The target is a stress-response A/B barrel domain-containing protein from Nyssaceae, and the binder is a nanobody, a single antibody domain that reaches its target mainly through three loops. The site poses a mixed chemical problem. Greasy side chains (L8, L25, F60, M62, F86) lie beside charged ones (K13, R74, K81, D92), so a binder must bury its nonpolar groups while giving each charge a suitable partner. Every structure and every binding outcome described here came from a structure prediction model; none was measured in a laboratory.

Target sequence: MGRYRHILLLKFKDGVNVDESVKTLEKQAKENESIVSVEVECGQDITTPEVLRHGFTHIFMMTFNTTKDFSAYRSHPKNIKHSPTFSVAIADALTFNYEAVTVI

Starting nanobody sequence: QVQLVESGGALVQPGGSLRLSCAASGFTGDPLLMRWYRQAPGKEREWVAGMLSSIGMISYEDSVKGRFTISRDDARNTVYLQMNSLKPEDTAVYYCNVKQRRDYWGQGTQVTVSS

A model of the two together, with the target as the first chain:
């Protein structure tokens, strides 16, 4: 199974309906699973005070078998439905990449 | 130093094509959120197209859908805007924008669509 993880944290603009933006991201990510071997999990923070999460509220986690798969996924144009709002809704994004290891 | 340099702006006839480039340098890692804006004389700067490079998600403003294509060259850290079927209404200064904690802007490149 895949051992590499890419984490994307999102902060959205004030006054923007984040539900539509999140649904757009989830839909696009799910559609791309069939194109490139990737697993996608999405979530929203449930407990962290805003100051400790620096205003980030949503997470996408992607799992890839190799770093080459991640590069291909990232570089492949995604077939986006013609919704204009995605890029405008995001105020900031943060990424983290790691190789999962088994302890013990 | 963080730097964005646009190029490719020109005078072109209606129906013509242009490709704009935005070369990014001085960023730590890949630019995360890459966008194109434009500003016509006497108007506010408006968003045209954007890319979240983490997952390659691409979006367009309604008036350019099907005519403009945003793309990226990872090896050159360059983002492109391919503009086809140009109309006089597309006349503007085009700006590259990168969001990485703060907004960074290029100097702009002039696109003029005129017969």
């Amino acid at each position: 199974m895949g051992r590499y993880r890419h984490i994307l944290l999102l902060k959205f603009k004030d006054g923007v309906n984040v539900d539509e933006s999140v649904k757009t991201l989830e839909k696009q990510a799910k559609e791309n699973e069939s194109i490139v071997s990737v697993e996608v999990e999405c979530g929203q923070d449930i407990t962290t005070p805003e100051v400790l999460r620096h205003g980030f509220t949503h997470i996408f986690m992607m799992t890839f078998n190799t770093t080459k798969d991640f590069s291909a996924y990232r570089s492949h144009p995604k077939n986006i439905k013609h919704s204009p709002t995605f890029s405008v809704a995001i105020a900031d994004a943060l990424t983290f990449n790691y190789e999962a290891v088994t302890v013990i | 130093q963080v730097q964005l340099v646009e190029s490719g702006g020109a005078l072109v006839q209606p129906g013509g094509s242009l490709r704009l480039s935005c070369a990014a340098s001085g960023f730590t890692g890949d630019p995360l959120l890459m966008r194109w804006y434009r500003q016509a004389p006497g108007k506010e700067r408006e968003w045209v197209a954007g890319m979240l490079s983490s997952i390659g998600m691409i979006s367009y403003e309604d008036s350019v859908k099907g005519r403009f294509t945003i793309s990226r060259d990872d090896a050159r850290n360059t983002v492109y805007l391919q503009m086809n079927s140009l109309k006089p209404e597309d006349t503007a200064v085009y700006y590259c924008n990168v969001k990485q904690r703060r907004d960074y802007w290029g100097q702009g490149t002039q696109v003029t669509v005129s017969s």

Residues are numbered sequentially along each chain, not by an antibody scheme. At the start, the binder's second loop carried most of the nonpolar contact: M57 lay against L25, Q28, I80 and F86 of the target, and I55 against L8, M62 and Y73. In the first loop, D30 formed a salt bridge with R74. In the third, the side chain of K99 hydrogen-bonded to the backbone of A91. Each step below was compared with the best design so far, the parent.

The first step was S53T/K99H. With S53T/K99H, the overall complex was predicted to be more tightly bound, and the pair became the new parent. In the second loop, S53 had only grazed R74, whereas T53 made a backbone hydrogen bond to it. In the third, H99 kept the bond to the backbone of A91 and added a hydrogen bond and packing with D92. A polar ring probably suits that acidic neighbor, but the two edits were not separated.

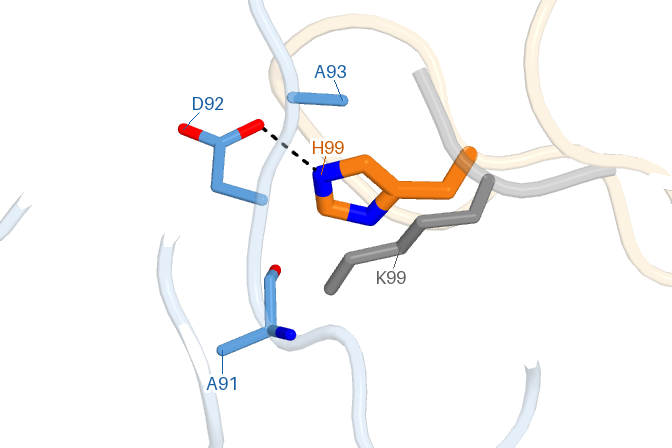
Close-up of K99H near target residues A91, D92 and A93, with the old side chain in gray, the new one in orange and the target in blue. Only one of the repeated predictions is pictured each time, with dashes for its possible hydrogen bonds; the discussion ignores those that don't recur across predictions.

The next step was L33K/G50R/S59N. Measured against the parent, L33K/G50R/S59N was predicted to be far worse, and the parent stayed. In the parent, L33 in the first loop packed on I90, G50 lay close to S87, and S59 in the second loop hydrogen-bonded to S87. The model could not settle on a placement for the variant, so no new contacts can be read. Putting a charged lysine where leucine met a nonpolar residue may have contributed.

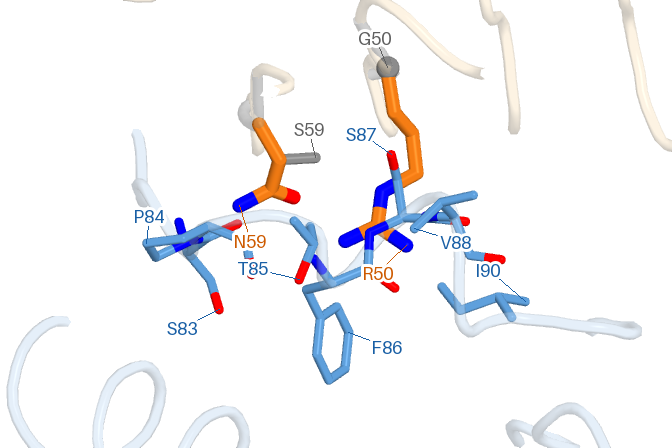
Close-up of S59N and G50R, laid onto the earlier design's pose, near S83, P84, T85, F86, S87, V88 and I90.

G50A/S54L/S59F came next. Honestly, the G50A/S54L/S59F mutant looked like a large step backward in the predictions, and it was set aside. S54, in the second loop, had hydrogen-bonded to H6 and packed on L8, while S59 had bonded to S87. Leucine and phenylalanine side chains cannot make such hydrogen bonds, which may be part of the cost. Again the predicted pose was too uncertain to show what replaced them.

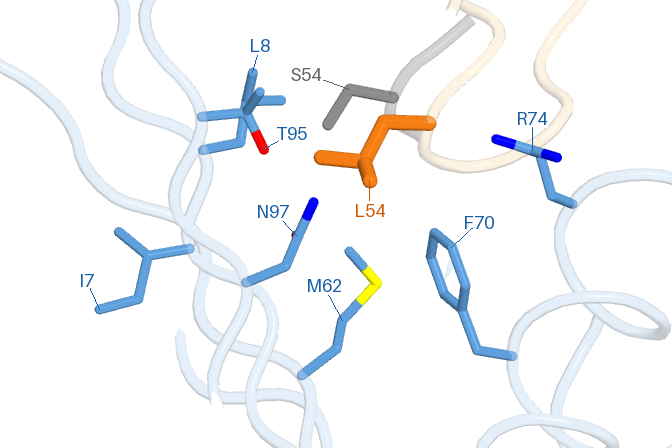
Close-up of S54L near I7, L8, M62, F70, R74, T95 and N97.

The following step was L33I/G50Q. Think of L33I/G50Q as a severe downgrade to predicted binding; the parent was kept. The side chain of Q50 gained a hydrogen bond to the backbone of I90, but I33 moved from I90 to D92 and the whole pose shifted. R35 lost its bond to the backbone of S87, T53 its bond to R74, and H99 its bond to the backbone of A91. One new polar contact probably did not repay three lost ones.

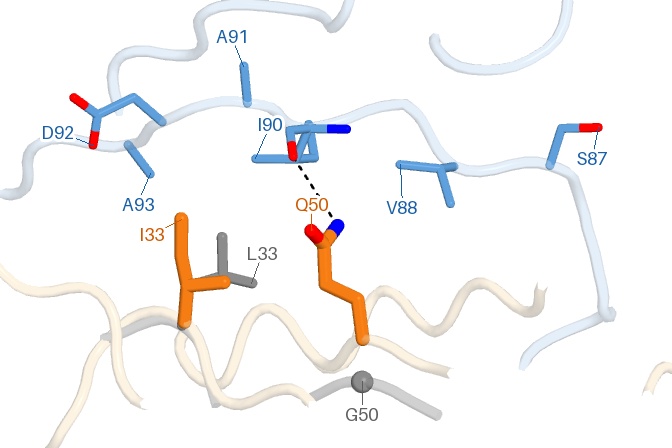
Close-up of L33I and G50Q near S87, V88, I90, A91, D92 and A93.

M57W was then tried alone. Provided M57W was present, the binder's hold on the target was predicted to tighten, and the edit was carried forward. M57, in the second loop, had packed on K81, F86 and S87. W57 instead lay against L25, Q28, A29, F60, N79 and F86, and hydrogen-bonded to Y73. The pose shifted, costing L33 its contact with I90. Tryptophan's broad aromatic surface, with one polar group, plausibly suits this largely greasy pocket.

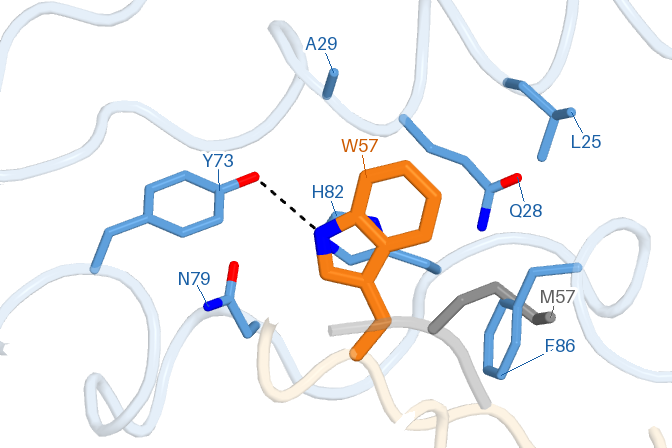
Close-up of M57W near L25, Q28, A29, Y73, N79, H82 and F86.

The next step paired D30E/S59M. With D30E/S59M, the overall complex seemed more loosely bound by the model's reckoning, and the parent stayed. E30 preserved the salt bridge with R74. M59 packed on K81, F86 and S87, but gave up the side-chain hydrogen bond that S59 had made to the backbone of S83. Elsewhere, S54 lost its bond to H6. Methionine offers greasy contact without a hydrogen-bonding group to replace serine's, a possible reason for the decline.

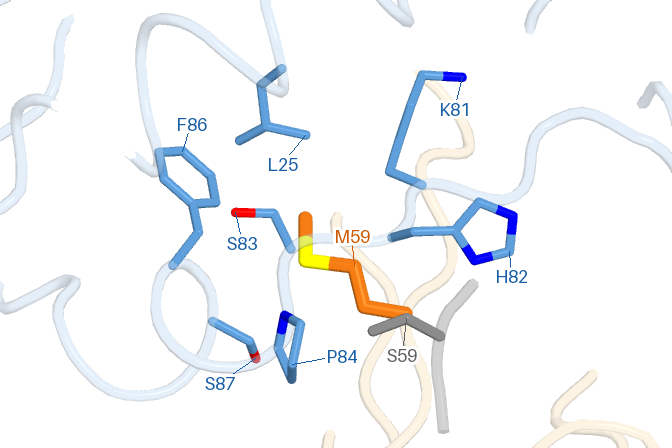
Close-up of S59M near L25, K81, H82, S83, P84, F86 and S87.

I55V followed, a trim of one carbon in the second loop. Set against the parent, I55V was predicted to be worse, so isoleucine was retained. The local contacts looked unchanged: both residues packed on H6 and M62 and made a backbone hydrogen bond to N79. Farther away, W57 lost its packing on N79 and R101 its packing on L94. The smaller side chain may simply fill the space less well, though the listed contacts do not prove it.

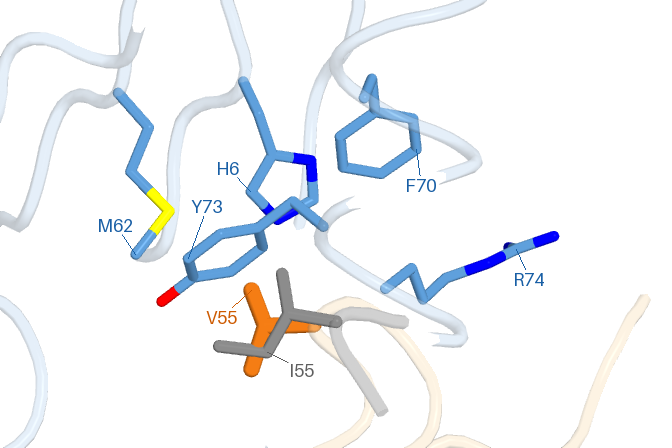
Close-up of I55V near H6, M62, F70, Y73 and R74.

R101G tested the third loop. Honestly, the R101G mutant looked like a step backward in predicted binding, and it was not kept. R101 had formed a salt bridge with D92 and packed on L94; G101 had no steady contact with the target. The bonds from S54 to H6 and from H99 to D92 also disappeared, while the binder's D74 gained a salt bridge with R74. Losing a positive charge opposite D92 is the likeliest explanation.

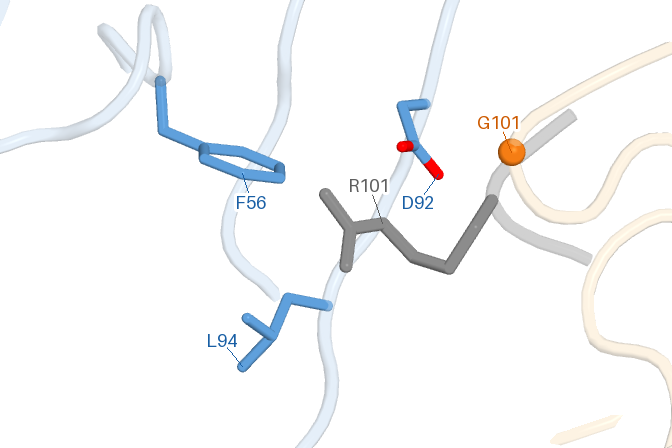
Close-up of R101G near F56, D92 and L94.

The same edit returned in I58L/S59E/R101G. Think of I58L/S59E/R101G as a downgrade to predicted binding; the parent remained. G101 again left D92 without its salt bridge. L58 only grazed the target and lost the backbone bonds that I58 had shared with N79 and K81. E59 packed on P84, T85 and F86, and bonded to S87. The decline agrees with that of R101G alone, but the shares of the other two edits remain unknown.

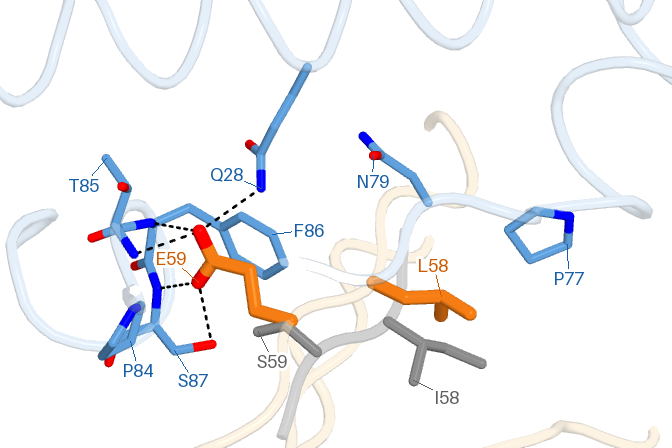
Close-up of S59E and I58L near Q28, P77, N79, P84, T85, F86 and S87.

S59E was next examined alone. Provided S59E was present, the binder's hold on the target was predicted to stay about the same, and the parent was left unchanged. S59 had bonded to the backbone of S83 and packed on F86. E59 reached P84, T85 and F86, with hydrogen bonds to S87 and to the backbone of T85, F86 and S87. W47 lost its own bond to S87. The added polar contacts may have been offset by such losses.

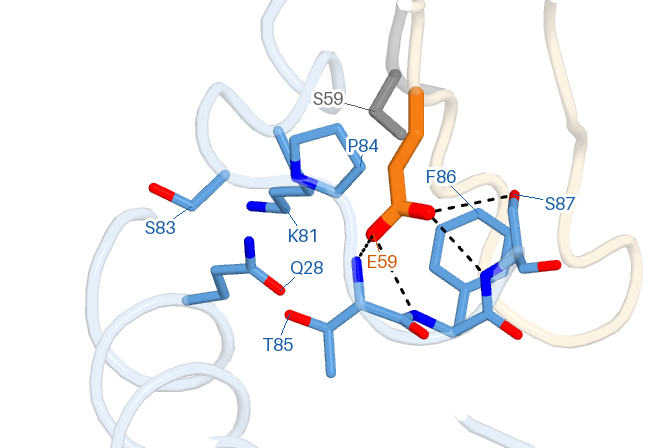
Close-up of S59E near Q28, K81, S83, P84, T85, F86 and S87.

S54K placed a long, charged side chain in the second loop. With S54K, the overall complex seemed far more loosely bound in the prediction, and serine stayed. S54 had hydrogen-bonded to H6 through its side chain and to R74 through its backbone. No reliable pose emerged for K54, so its contacts are unknown. Lysine's positive charge near R74 would be expected to repel, and its length may not fit where serine did.

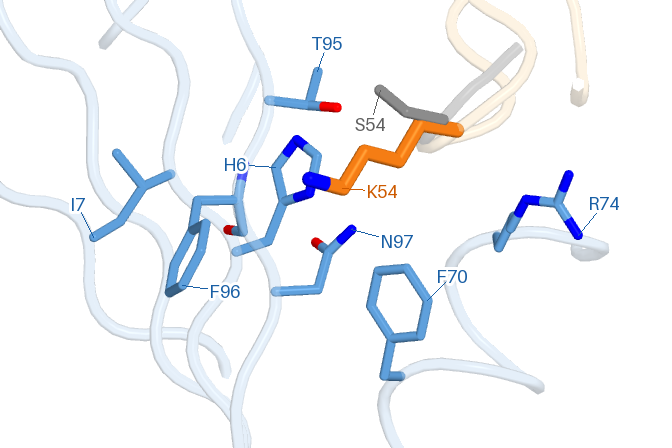
Close-up of S54K, laid onto the earlier design's pose, near H6, I7, F70, R74, T95, F96 and N97.

The next step combined D30E/I58L/S59Y. Compared with the parent, D30E/I58L/S59Y was predicted to be better, and all three edits were carried forward. E30 kept the salt bridge with R74. L58 packed on P77, N79 and I80 while keeping its backbone bonds with N79 and K81. Y59 hydrogen-bonded to Q28 and packed on K81, S83, P84 and S87. Tyrosine can offer both an aromatic face and a polar group, which may help here, but credit belongs to the trio.

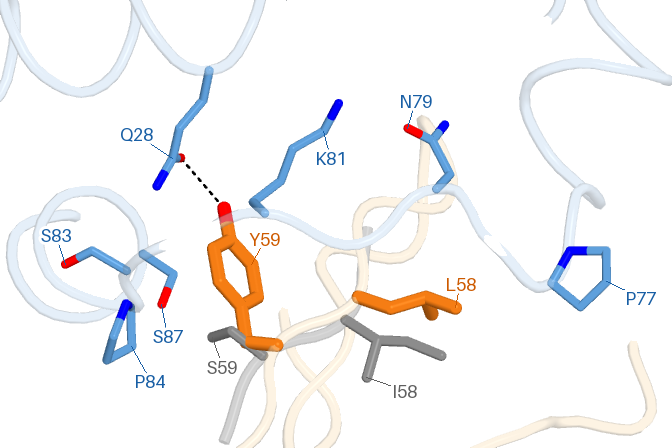
Close-up of S59Y and I58L near Q28, P77, N79, K81, S83, P84 and S87.

W57Q/L58W then altered two neighbors in the second loop. Honestly, the W57Q/L58W mutant looked like a large step backward in the predictions, and the parent held. Q57 kept contact with L25 and bonded to Q28, but lost A29, F60, Y73, K81 and F86. W58 made only slight contact and lost the backbone bonds with N79 and K81. Glutamine is smaller and more polar than tryptophan, so it probably fills the greasy pocket poorly.

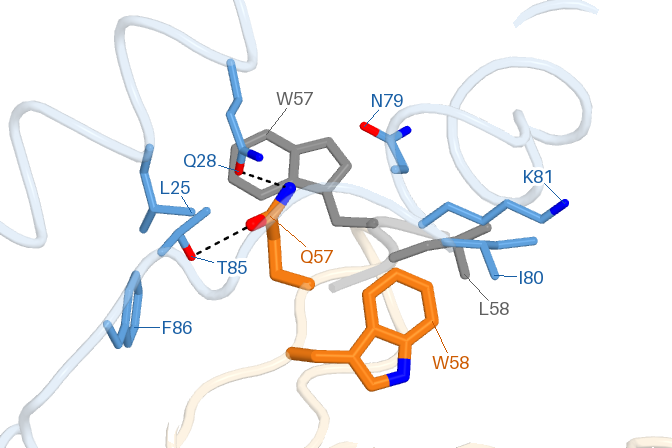
Close-up of W57Q and L58W near L25, Q28, N79, I80, K81, T85 and F86.

G56L/R101S came next. Think of G56L/R101S as a severe downgrade to predicted binding; neither edit was kept. L56 did gain packing on I80 and a backbone hydrogen bond to S83. S101, however, made no steady contact, so the salt bridge with D92 was gone, and the pose shifted. Serine has no charge to offer D92, a likely part of the loss, while the effect of G56L cannot be separated.

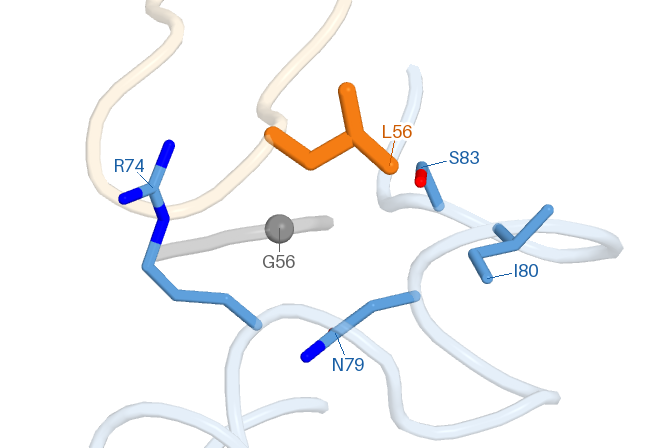
Close-up of G56L near R74, N79, I80 and S83.

The following step was L32T/T53L/W57L. Provided L32T/T53L/W57L was present, the binder's hold on the target was predicted to loosen greatly, and the parent stayed. T32 bonded to the backbone of A93 but no longer packed on D92. L53 kept the backbone bond to R74. L57 retained only F86 from tryptophan's wide set of contacts. Leucine is greasy but smaller and not aromatic, which probably left much of the pocket uncovered.

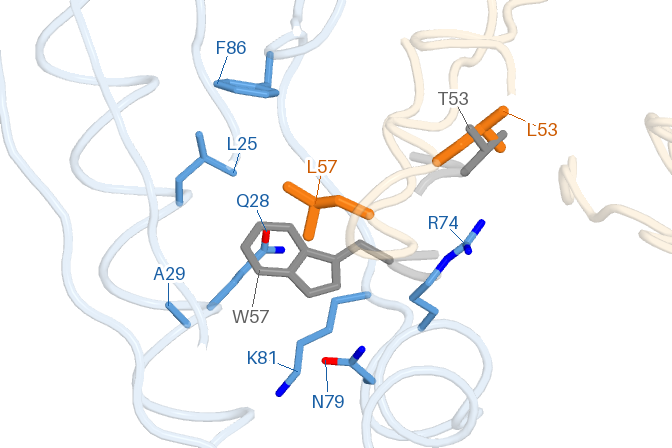
Close-up of W57L and T53L near L25, Q28, A29, R74, N79, K81 and F86.

L58G/R101N was also compared with that parent. With L58G/R101N, the overall complex seemed far more loosely bound in the model, and the edits were rejected. G58 kept a backbone bond with K81 but lost the one with N79 and all packing on P77, N79 and I80. N101 only brushed D92. Glycine has no side chain to bury and asparagine no charge to pair with the aspartate; either loss could have contributed.

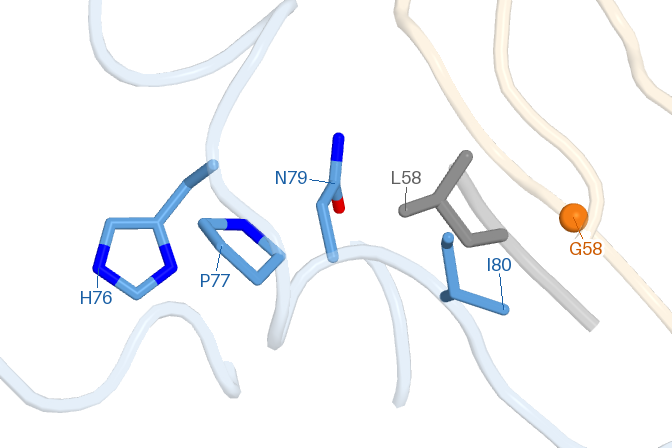
Close-up of L58G near H76, P77, N79 and I80.

The best design overall was therefore the parent set by D30E/I58L/S59Y, which also carries S53T, K99H and M57W. It was predicted to bind far better than the starting nanobody.

Final nanobody sequence: QVQLVESGGALVQPGGSLRLSCAASGFTGEPLLMRWYRQAPGKEREWVAGMLTSIGWLYYEDSVKGRFTISRDDARNTVYLQMNSLKPEDTAVYYCNVHQRRDYWGQGTQVTVSS

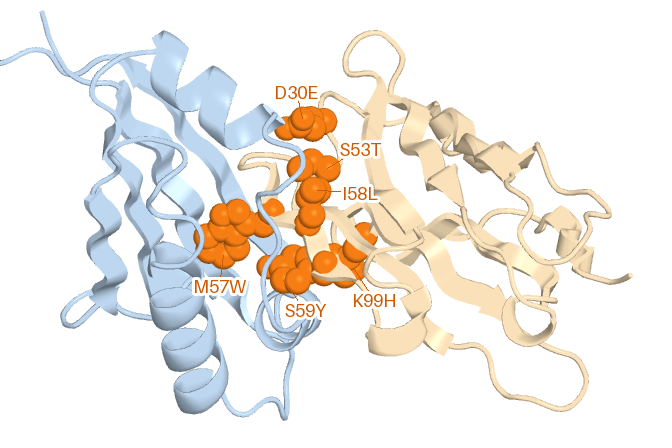
The whole final complex, with the target in pale blue, the binder in pale orange and the side chains that differ from the start as orange spheres.

The predictions favor a binder whose second loop fills the greasy pocket around L25, F60 and F86. Position 57 wants a large aromatic: tryptophan improved on methionine by itself, while glutamine and leucine appeared only in failing combinations. Position 55 favors isoleucine over the shorter valine. Leucine at 58 and tyrosine at 59 belong to the best design, but neither was proved alone; leucine also appeared in a losing set, and glutamate at 59 was neutral.

Charge matters at the edges. Position 101 should keep arginine to face D92, since glycine alone weakened predicted binding. Position 30 should stay acidic to face R74; aspartate and glutamate both made that salt bridge. Histidine at 99 is favored, though it was tested only with S53T. Position 54 wants a small polar residue, and lysine there should be avoided. Changes to L33 and G50 accompanied large predicted losses, always alongside other edits, so leaving both alone is the cautious choice.